# Designing a minibinder for an FAD-binding PCMH-type domain

The target is an FAD-binding PCMH-type domain-containing protein from Actinomycetota.

Target sequence: MATIRAYHRPGSLDEALTLLAETGATILAGGTVVNGPLEDVPTDVVDLQALGLDAIEADGDRLRLGSMVRLSDLEASELAPALLRDLARREAPNTLRNAATVGGTVVAADPESELLAGLLAFDAAVTVIRSNGPETMALGDLFGDRSRLAAGIVTSVSVDVGGDAAAERTGRTPADRPIVMTVARRAEDGSTRLALTGVDTTPVLVEIDALDTLEPPADFRGSTAYRRELAGILARRAMTRLGEAS

Starting binder: SREERNRRLRREIVMPFLRLLRRKFADTTGTIEVLLQVGDDPTDFEPSIDAPNAAELVREFERLARDHLNR

Folding the sequences together gives this model.
Amino acid sequence: MATIRAYHRPGSLDEALTLLAETGATILAGGTVVNGPLEDVPTDVVDLQALGLDAIEADGDRLRLGSMVRLSDLEASELAPALLRDLARREAPNTLRNAATVGGTVVAADPESELLAGLLAFDAAVTVIRSNGPETMALGDLFGDRSRLAAGIVTSVSVDVGGDAAAERTGRTPADRPIVMTVARRAEDGSTRLALTGVDTTPVLVEIDALDTLEPPADFRGSTAYRRELAGILARRAMTRLGEAS
Amino acid sequence: SREERNRRLRREIVMPFLRLLRRKFADTTGTIEVLLQVGDDPTDFEPSIDAPNAAELVREFERLARDHLNR
């Protein structure tokens, strides 16, 4: 049973936050998933569409993505690193990419999301606004403590666009969701990042020397041991390609 | 199961109808009072909409509900 009481389209963040506090509303971002309870109790919906959160803007060495930026807009943006554009294209079928948003993707935290692994490797920082003001945090820290989203709205995701990156994945076609996927990145300062899907309950950053200690959740597509082995193989391939790209 | 039925109701009725509301009211801000119940019983599909074009919105809701029940 699902019940809707009202649809709200606020014109300001203050209004949106007030609605969330007063009603406990479910947020409508990209319109591909309703995040929140659809239960026997009537539910308010707060639509983020009118809040002006859809810009892609250069900000020094970073790129700021508004949370309502559609995946198709990220895919098309010449400001974005080529790998992030490709990962946005891979994230969903075309019709869903025209509706799904960067903010909605962050909130969903799908453990198989290649785009989220890309964002982690590009040092993504997420800004969440709550009644006590904005807070910016590393994407990986948000994945580690989802309570930081409580009564809040994701407004932007910023990424460090410098350096080089390479991705490796299982699967036969772009339409197949990988069992394990890996992004390796070297930032402008020479430091490296290694992000993975398929090895935890969210995409994660992992130190290369910690790969052997991973305890991936098993499912019908792969055991813990198999997923750990894939992570090692794909990480080495990604690091090799990263060295070749420089 | 109950959770599985709720996922179908969300996908087939609730989300398409919310996208319709977003599209129809793209040039405005504010609140639209929409009392919707969605379930397995046809009598649960009785909308009460206080908005411009309410009759059109009710017809579109009924189309979504009918399509869902015919699957």

All structures here are models, and every effect on binding is predicted from them rather than measured.

## The first helix and the paired strand

The first design combines L9N, V14F and G30D, and computed binding goes down sharply. No reliable complex emerges, so only the old contacts offer clues. Binder Val14 rests against target Ile4 and Leu38, where phenylalanine may be too bulky. Loop residue Gly30 makes a backbone hydrogen bond with target Arg9, possibly relying on glycine's flexibility, while Leu9 only grazes the target.

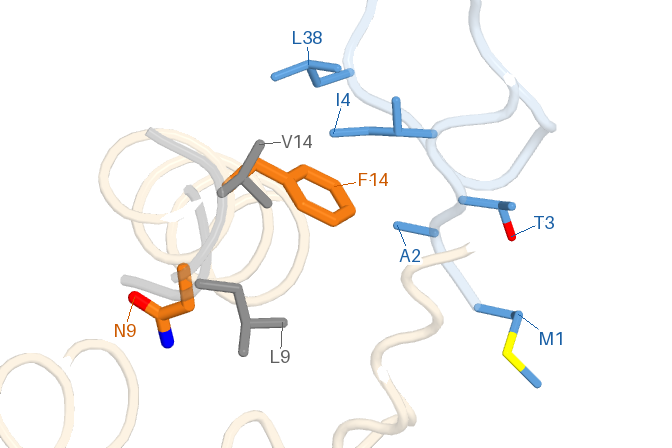
V14F and L9N near target Met1, Ile4 and Leu38, with old side chains gray, new ones orange and target residues blue. The close-ups each come from a single predicted structure, whose polar contacts are dashed; a bond that most other predictions lack is treated as absent in the text.

With R22S, L35Y and V38Y, computed binding goes down. In the incumbent, helix residue Arg22 forms a salt bridge with target Asp47 and hydrogen bonds to the backbone of target Leu28 and Ala29. Serine still hydrogen bonds to Asp47 but has neither the charge nor the reach to do the rest. On the binder's strand, Tyr35 gains contact with target Arg5, but Tyr38 loses valine's backbone pairing with target Ala2. Either loss could matter.

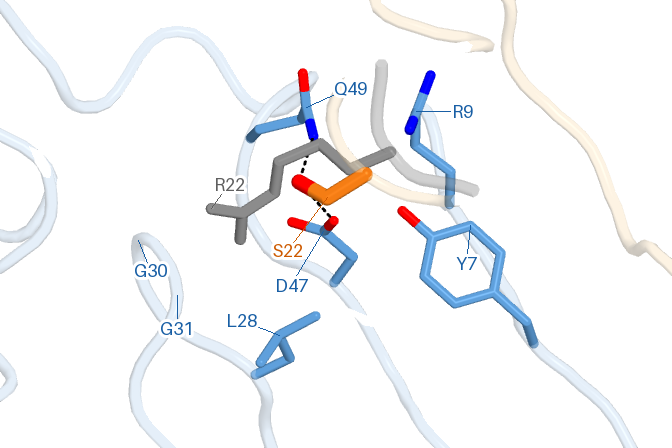
R22S among target Arg9, Leu28, Asp47 and Gln49.

Pairing L21F with L36V sends computed binding far down and leaves no trustworthy pose. Binder Leu21 lies against target Tyr7, and Leu36 pairs its backbone with target Ile4. Valine normally suits a strand, so the old contacts don't explain a drop this large.

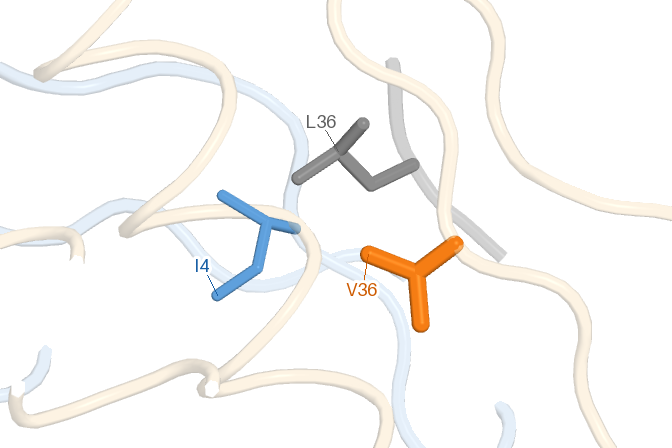
L36V overlaid on the earlier pose, beside target Ile4.

Next come R19H, L21I and L36V, and computed binding falls steeply, again without a dependable pose. Histidine is probably too short for the hydrogen bond from binder Arg19 to the backbone of target Gly31. L36V is shared with the previous design, but both also alter Leu21, so the causes stay entangled.

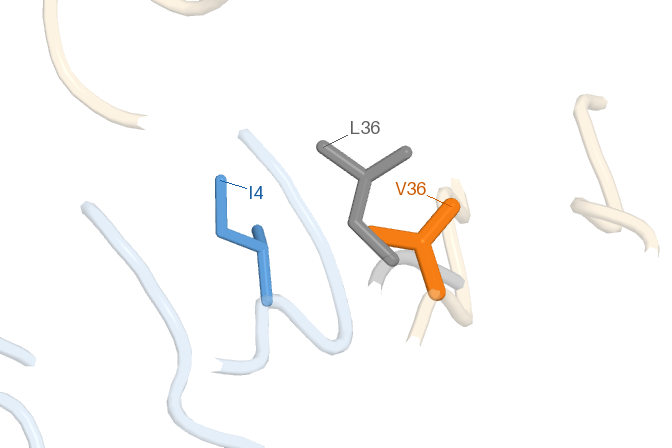
L36V next to target Ile4.

For R2K, L21F and D44G, computed binding goes down a long way, and the model cannot place the binder with confidence. Lysine keeps the charge that binder Arg2 offers target Asp40, and binder Asp44 only brushes target Met1. Every design so far that changes Leu21 has lost its pose, hinting that shape matters against target Tyr7.

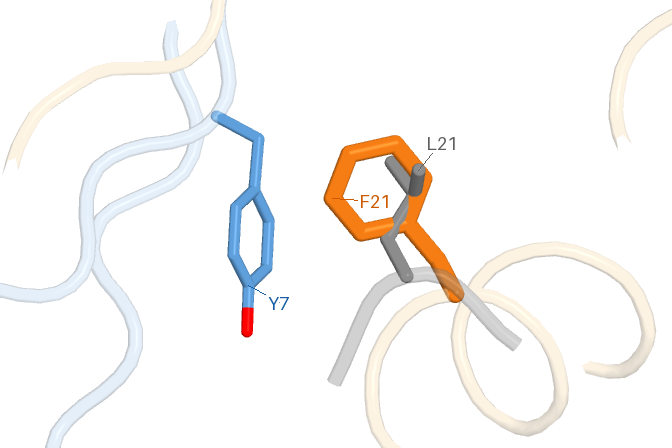
L21F beside target Tyr7.

The swaps L18M, L36M and V38I bring a large drop in computed binding, with no credible complex. Binder Leu18 sits against target Val45, while Leu36 and Val38 pair with the backbone of target Ile4 and Ala2. All three replacements are hydrophobic, so oiliness alone seems insufficient here.

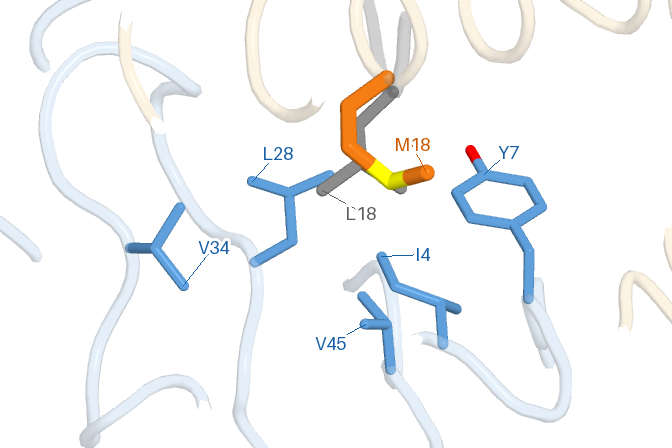
L18M among target Ile4, Leu28 and Val45.

Computed binding under V14S, L18I and L36I goes down heavily, and the pose is again uncertain. Serine puts a small polar group where binder Val14 meets target Ile4 and Leu38. The isoleucines branch closer to the backbone than leucine does, which may spoil the fit in the helix or strand.

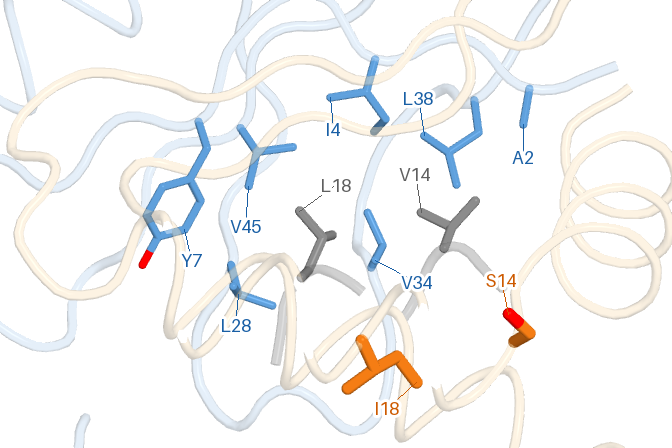
V14S and L18I overlaid on the earlier pose, near target Ile4, Leu38 and Val45.

## Around the binder's strand

A design with P16L, E33Q and E62R sends computed binding sharply up and becomes the incumbent. None of these positions makes a firm contact: 16 and 62 have no lasting partner on the target, and 33 skims target Arg5 and Ala6 before and after. Nearby, binder Arg10 trades its contact with target Leu38 for a salt bridge to target Glu39, and binder Arg11 now leans on Leu38. Proline interrupts a helix's hydrogen bonds, so replacing it may steady the binding helix, though no design tests that swap alone.

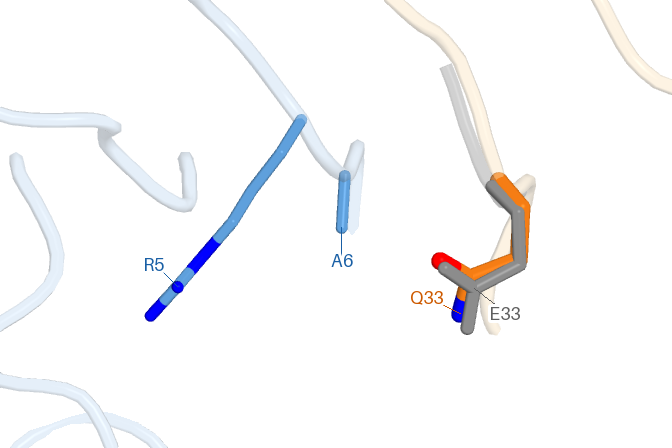
E33Q beside target Arg5 and Ala6.

Adding I32T and P47V makes computed binding go up again, and both are carried forward in the new incumbent. Binder Thr32 keeps the backbone pairing with target Tyr7 but gives up isoleucine's side-chain contact. Binder Phe25 now settles against that tyrosine, perhaps using the freed space, and binder Gln37 meets target Thr3. Val47 has no lasting target contact, but it suits the binder's second strand better than proline and may share the credit.

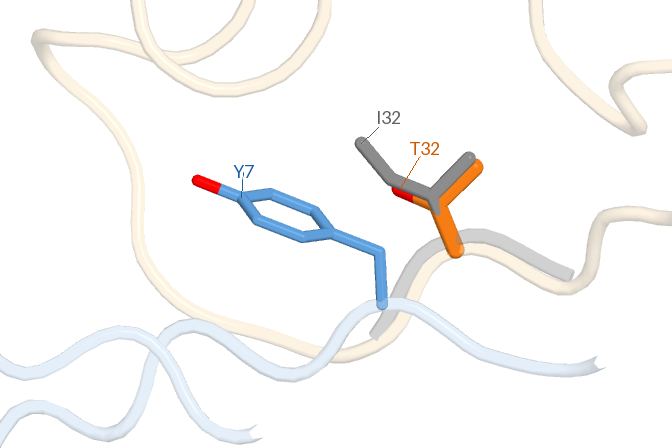
I32T next to target Tyr7.

When L35V, L36R and Q37N go in together, computed binding goes far down. Binder Leu36 both pairs with and packs against target Ile4, whereas arginine, long and charged, does neither. Asn37 loses the contact with target Thr3, and Val35 has no steady partner. This stretch of strand appears to come loose.

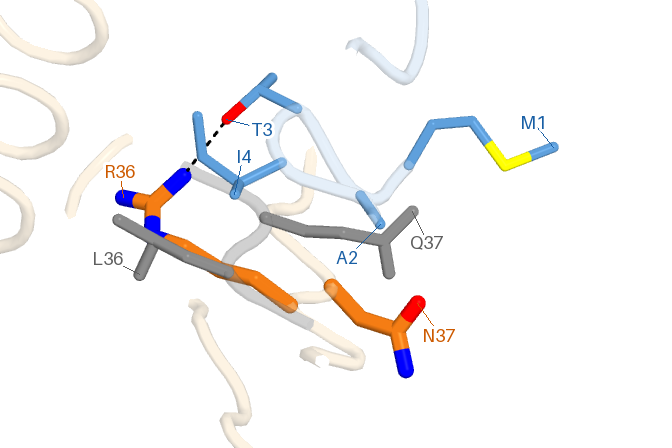
L36R and Q37N along target Met1, Ala2, Thr3 and Ile4.

## The helix face and the loop at target Arg9

L18P with Q37I lowers computed binding greatly. Binder Leu18 lies against target Leu28 and Val45, while proline keeps Leu28 but trades Val45 for Ile4. Ile37 shifts from target Thr3 to Met1, and binder Phe25 and Ala26 lose their backbone hydrogen bonds to target Arg9. A proline distorting the helix would plausibly explain changes that far along the chain.

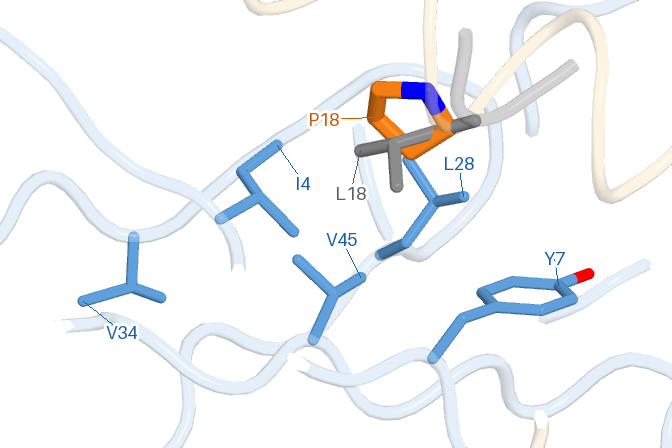
L18P among target Ile4, Leu28 and Val45.

The combination of R10K, G30L and T32I takes computed binding steeply down, with no convincing pose. Lysine could in principle keep binder Arg10's salt bridge to target Glu39, and isoleucine at 32 docks well enough in earlier designs. That leaves suspicion on Gly30, beside target Arg9. Both designs that replace it lose their pose, suggesting this turn needs glycine's backbone freedom.

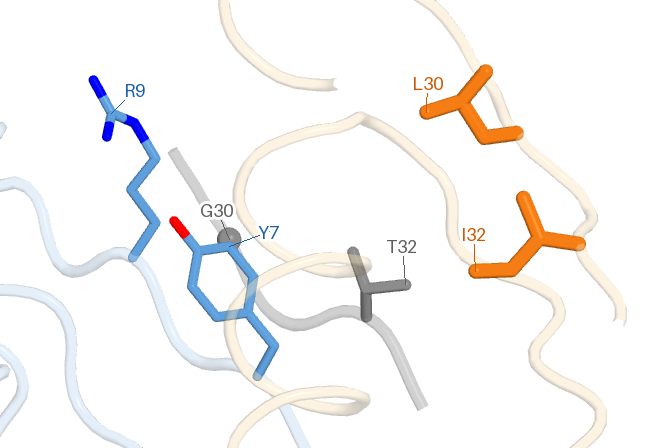
G30L and T32I overlaid on the earlier pose, near target Tyr7 and Arg9.

After L18K and R19E, computed binding is down by a wide margin. Lysine brings a charge into a hydrophobic patch and loses leucine's contact with target Val45. Glutamate cannot donate arginine's hydrogen bond to the backbone of target Gly31, and only grazes target Asn98 and Ala99. Binder Val14 and Met15 also lose packing, as though the helix has slipped.

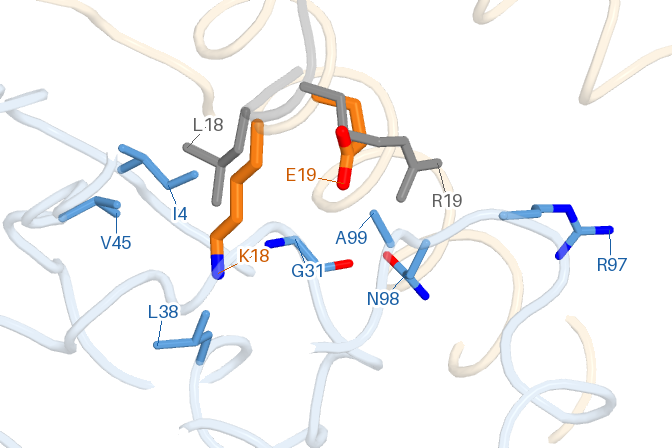
L18K and R19E near target Gly31, Val45, Asn98 and Ala99.

With T28Q, T32I and A55E, computed binding holds about level, and the incumbent stays. Binder Gln28 keeps the hydrogen bond to target Arg9, which uses the binder's backbone and so need not depend on the side chain. Position 55 has no lasting target contact. Ile32 regains its packing on target Tyr7 as binder Phe25 loses its own, which looks like an even trade.

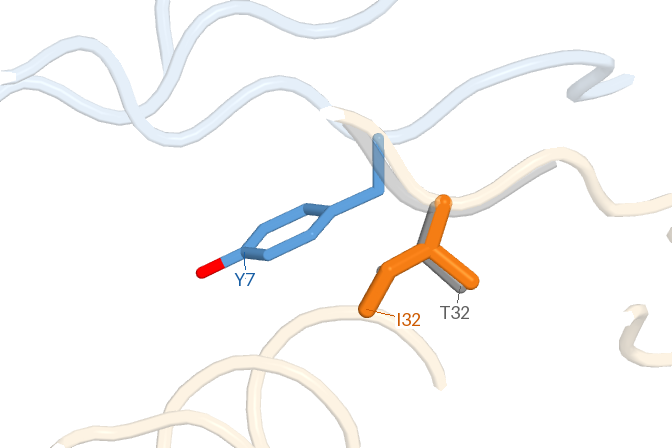
T32I beside target Tyr7.

Swapping in M15W, L21M and F25N makes computed binding go down. Flexible binder Met15 lies along target Gly31 through Val34, whereas rigid tryptophan packs only on Gly31 and Leu28. Met21 keeps the contact with target Tyr7, so that position has some latitude, but Asn25 has no ring to lay against the tyrosine. Binder Arg10 and Arg19 also lose their polar links to target Glu39 and Gly31.

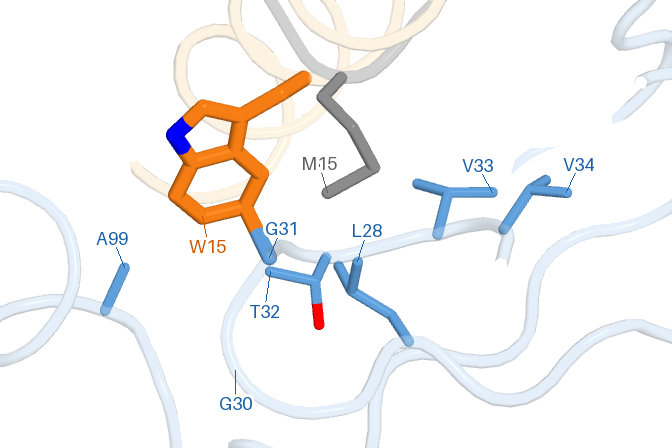
M15W near target Leu28, Gly31, Thr32, Val33 and Val34.

Computed binding with R2E and T32I goes down. Ile32 again takes over target Tyr7 from binder Phe25, but that exchange accompanied no net change earlier. Position 2 has no steady contact before or after, yet binder Arg10 loses its salt bridge to target Glu39. An added negative charge may be unwelcome near target Glu39 and Asp40, though the contacts don't establish that.

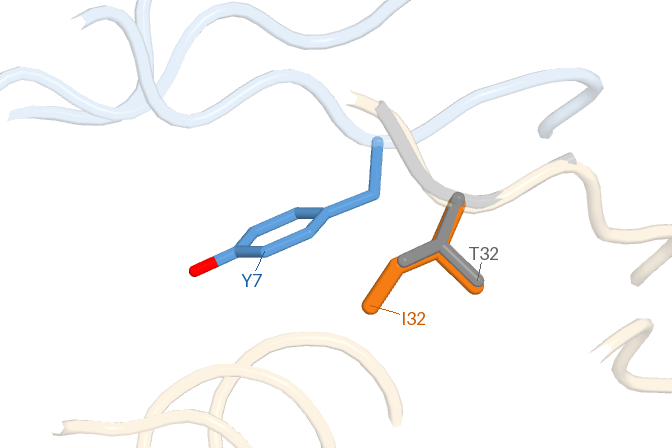
T32I against target Tyr7.

For S1R, M15I and L36F, the result is that computed binding goes down. Binder Phe36 preserves both pairing and packing with target Ile4, and position 1 has no lasting contact. The clearest loss at a swapped position is at 15, where the shorter isoleucine only skims target Gly31, Thr32 and Val34. Together with the tryptophan result, this suggests the surface prefers methionine's length and flexibility.

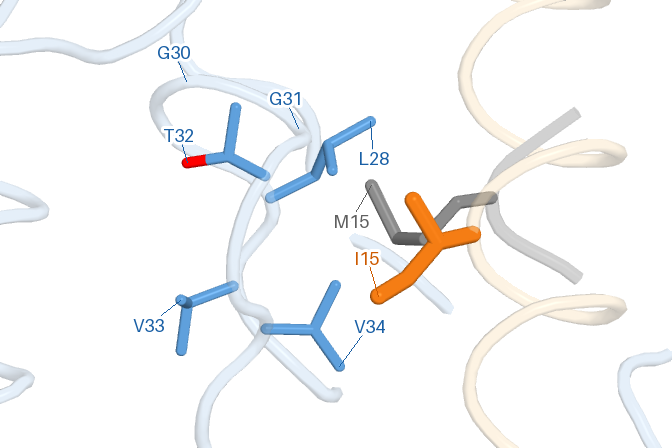
M15I near target Gly31, Thr32 and Val34.

## The whole interface

The best design carries P16L, E33Q, E62R, I32T and P47V. Its computed binding is far above the starting binder's, and its interface is modelled with confidence.

Final binder: SREERNRRLRREIVMLFLRLLRRKFADTTGTTQVLLQVGDDPTDFEVSIDAPNAAELVREFRRLARDHLNR

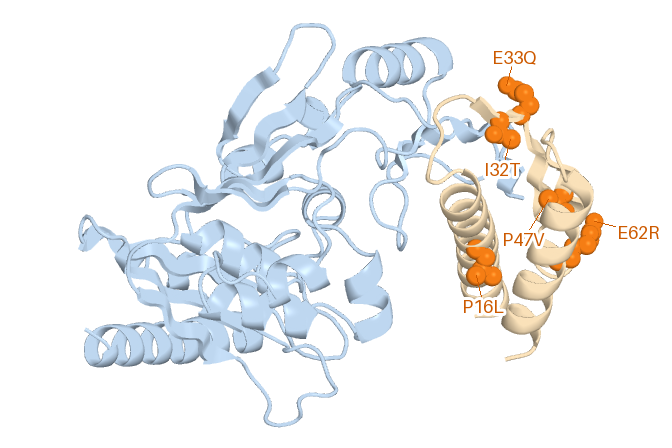
The final complex, with the target pale blue, the binder pale orange and side chains that differ from the start as orange spheres.

Because the swaps always come in groups, preferences at single positions are inferences. The predictions favor a binder strand whose backbone at 32, 34, 36 and 38 pairs with target Tyr7, Arg5, Ile4 and Ala2. They favor a hydrophobic side chain at 36 and glycine at 30, in a loop that offers its backbone to target Arg9.

Along the binder's helix, they favor compact Val14 against target Ile4 and Leu38, flexible Met15 over target Gly31 through Val34, and Leu18 against target Leu28 and Val45. Target Tyr7 is best covered by binder Leu21 and Phe25, with threonine at 32, although isoleucine there can be tolerated. Binder arginines supply the polar anchors: 10 to target Glu39, 19 to the backbone of target Gly31, and 22 to target Asp47.

The changes to avoid, by these predictions, are proline within the binding helix, charge at 18 or 36, rigid or branched replacements for Met15, and losing Gly30. Positions away from the target deserve attention too, since both gains in computed binding include replacing a proline that has no steady contact with it.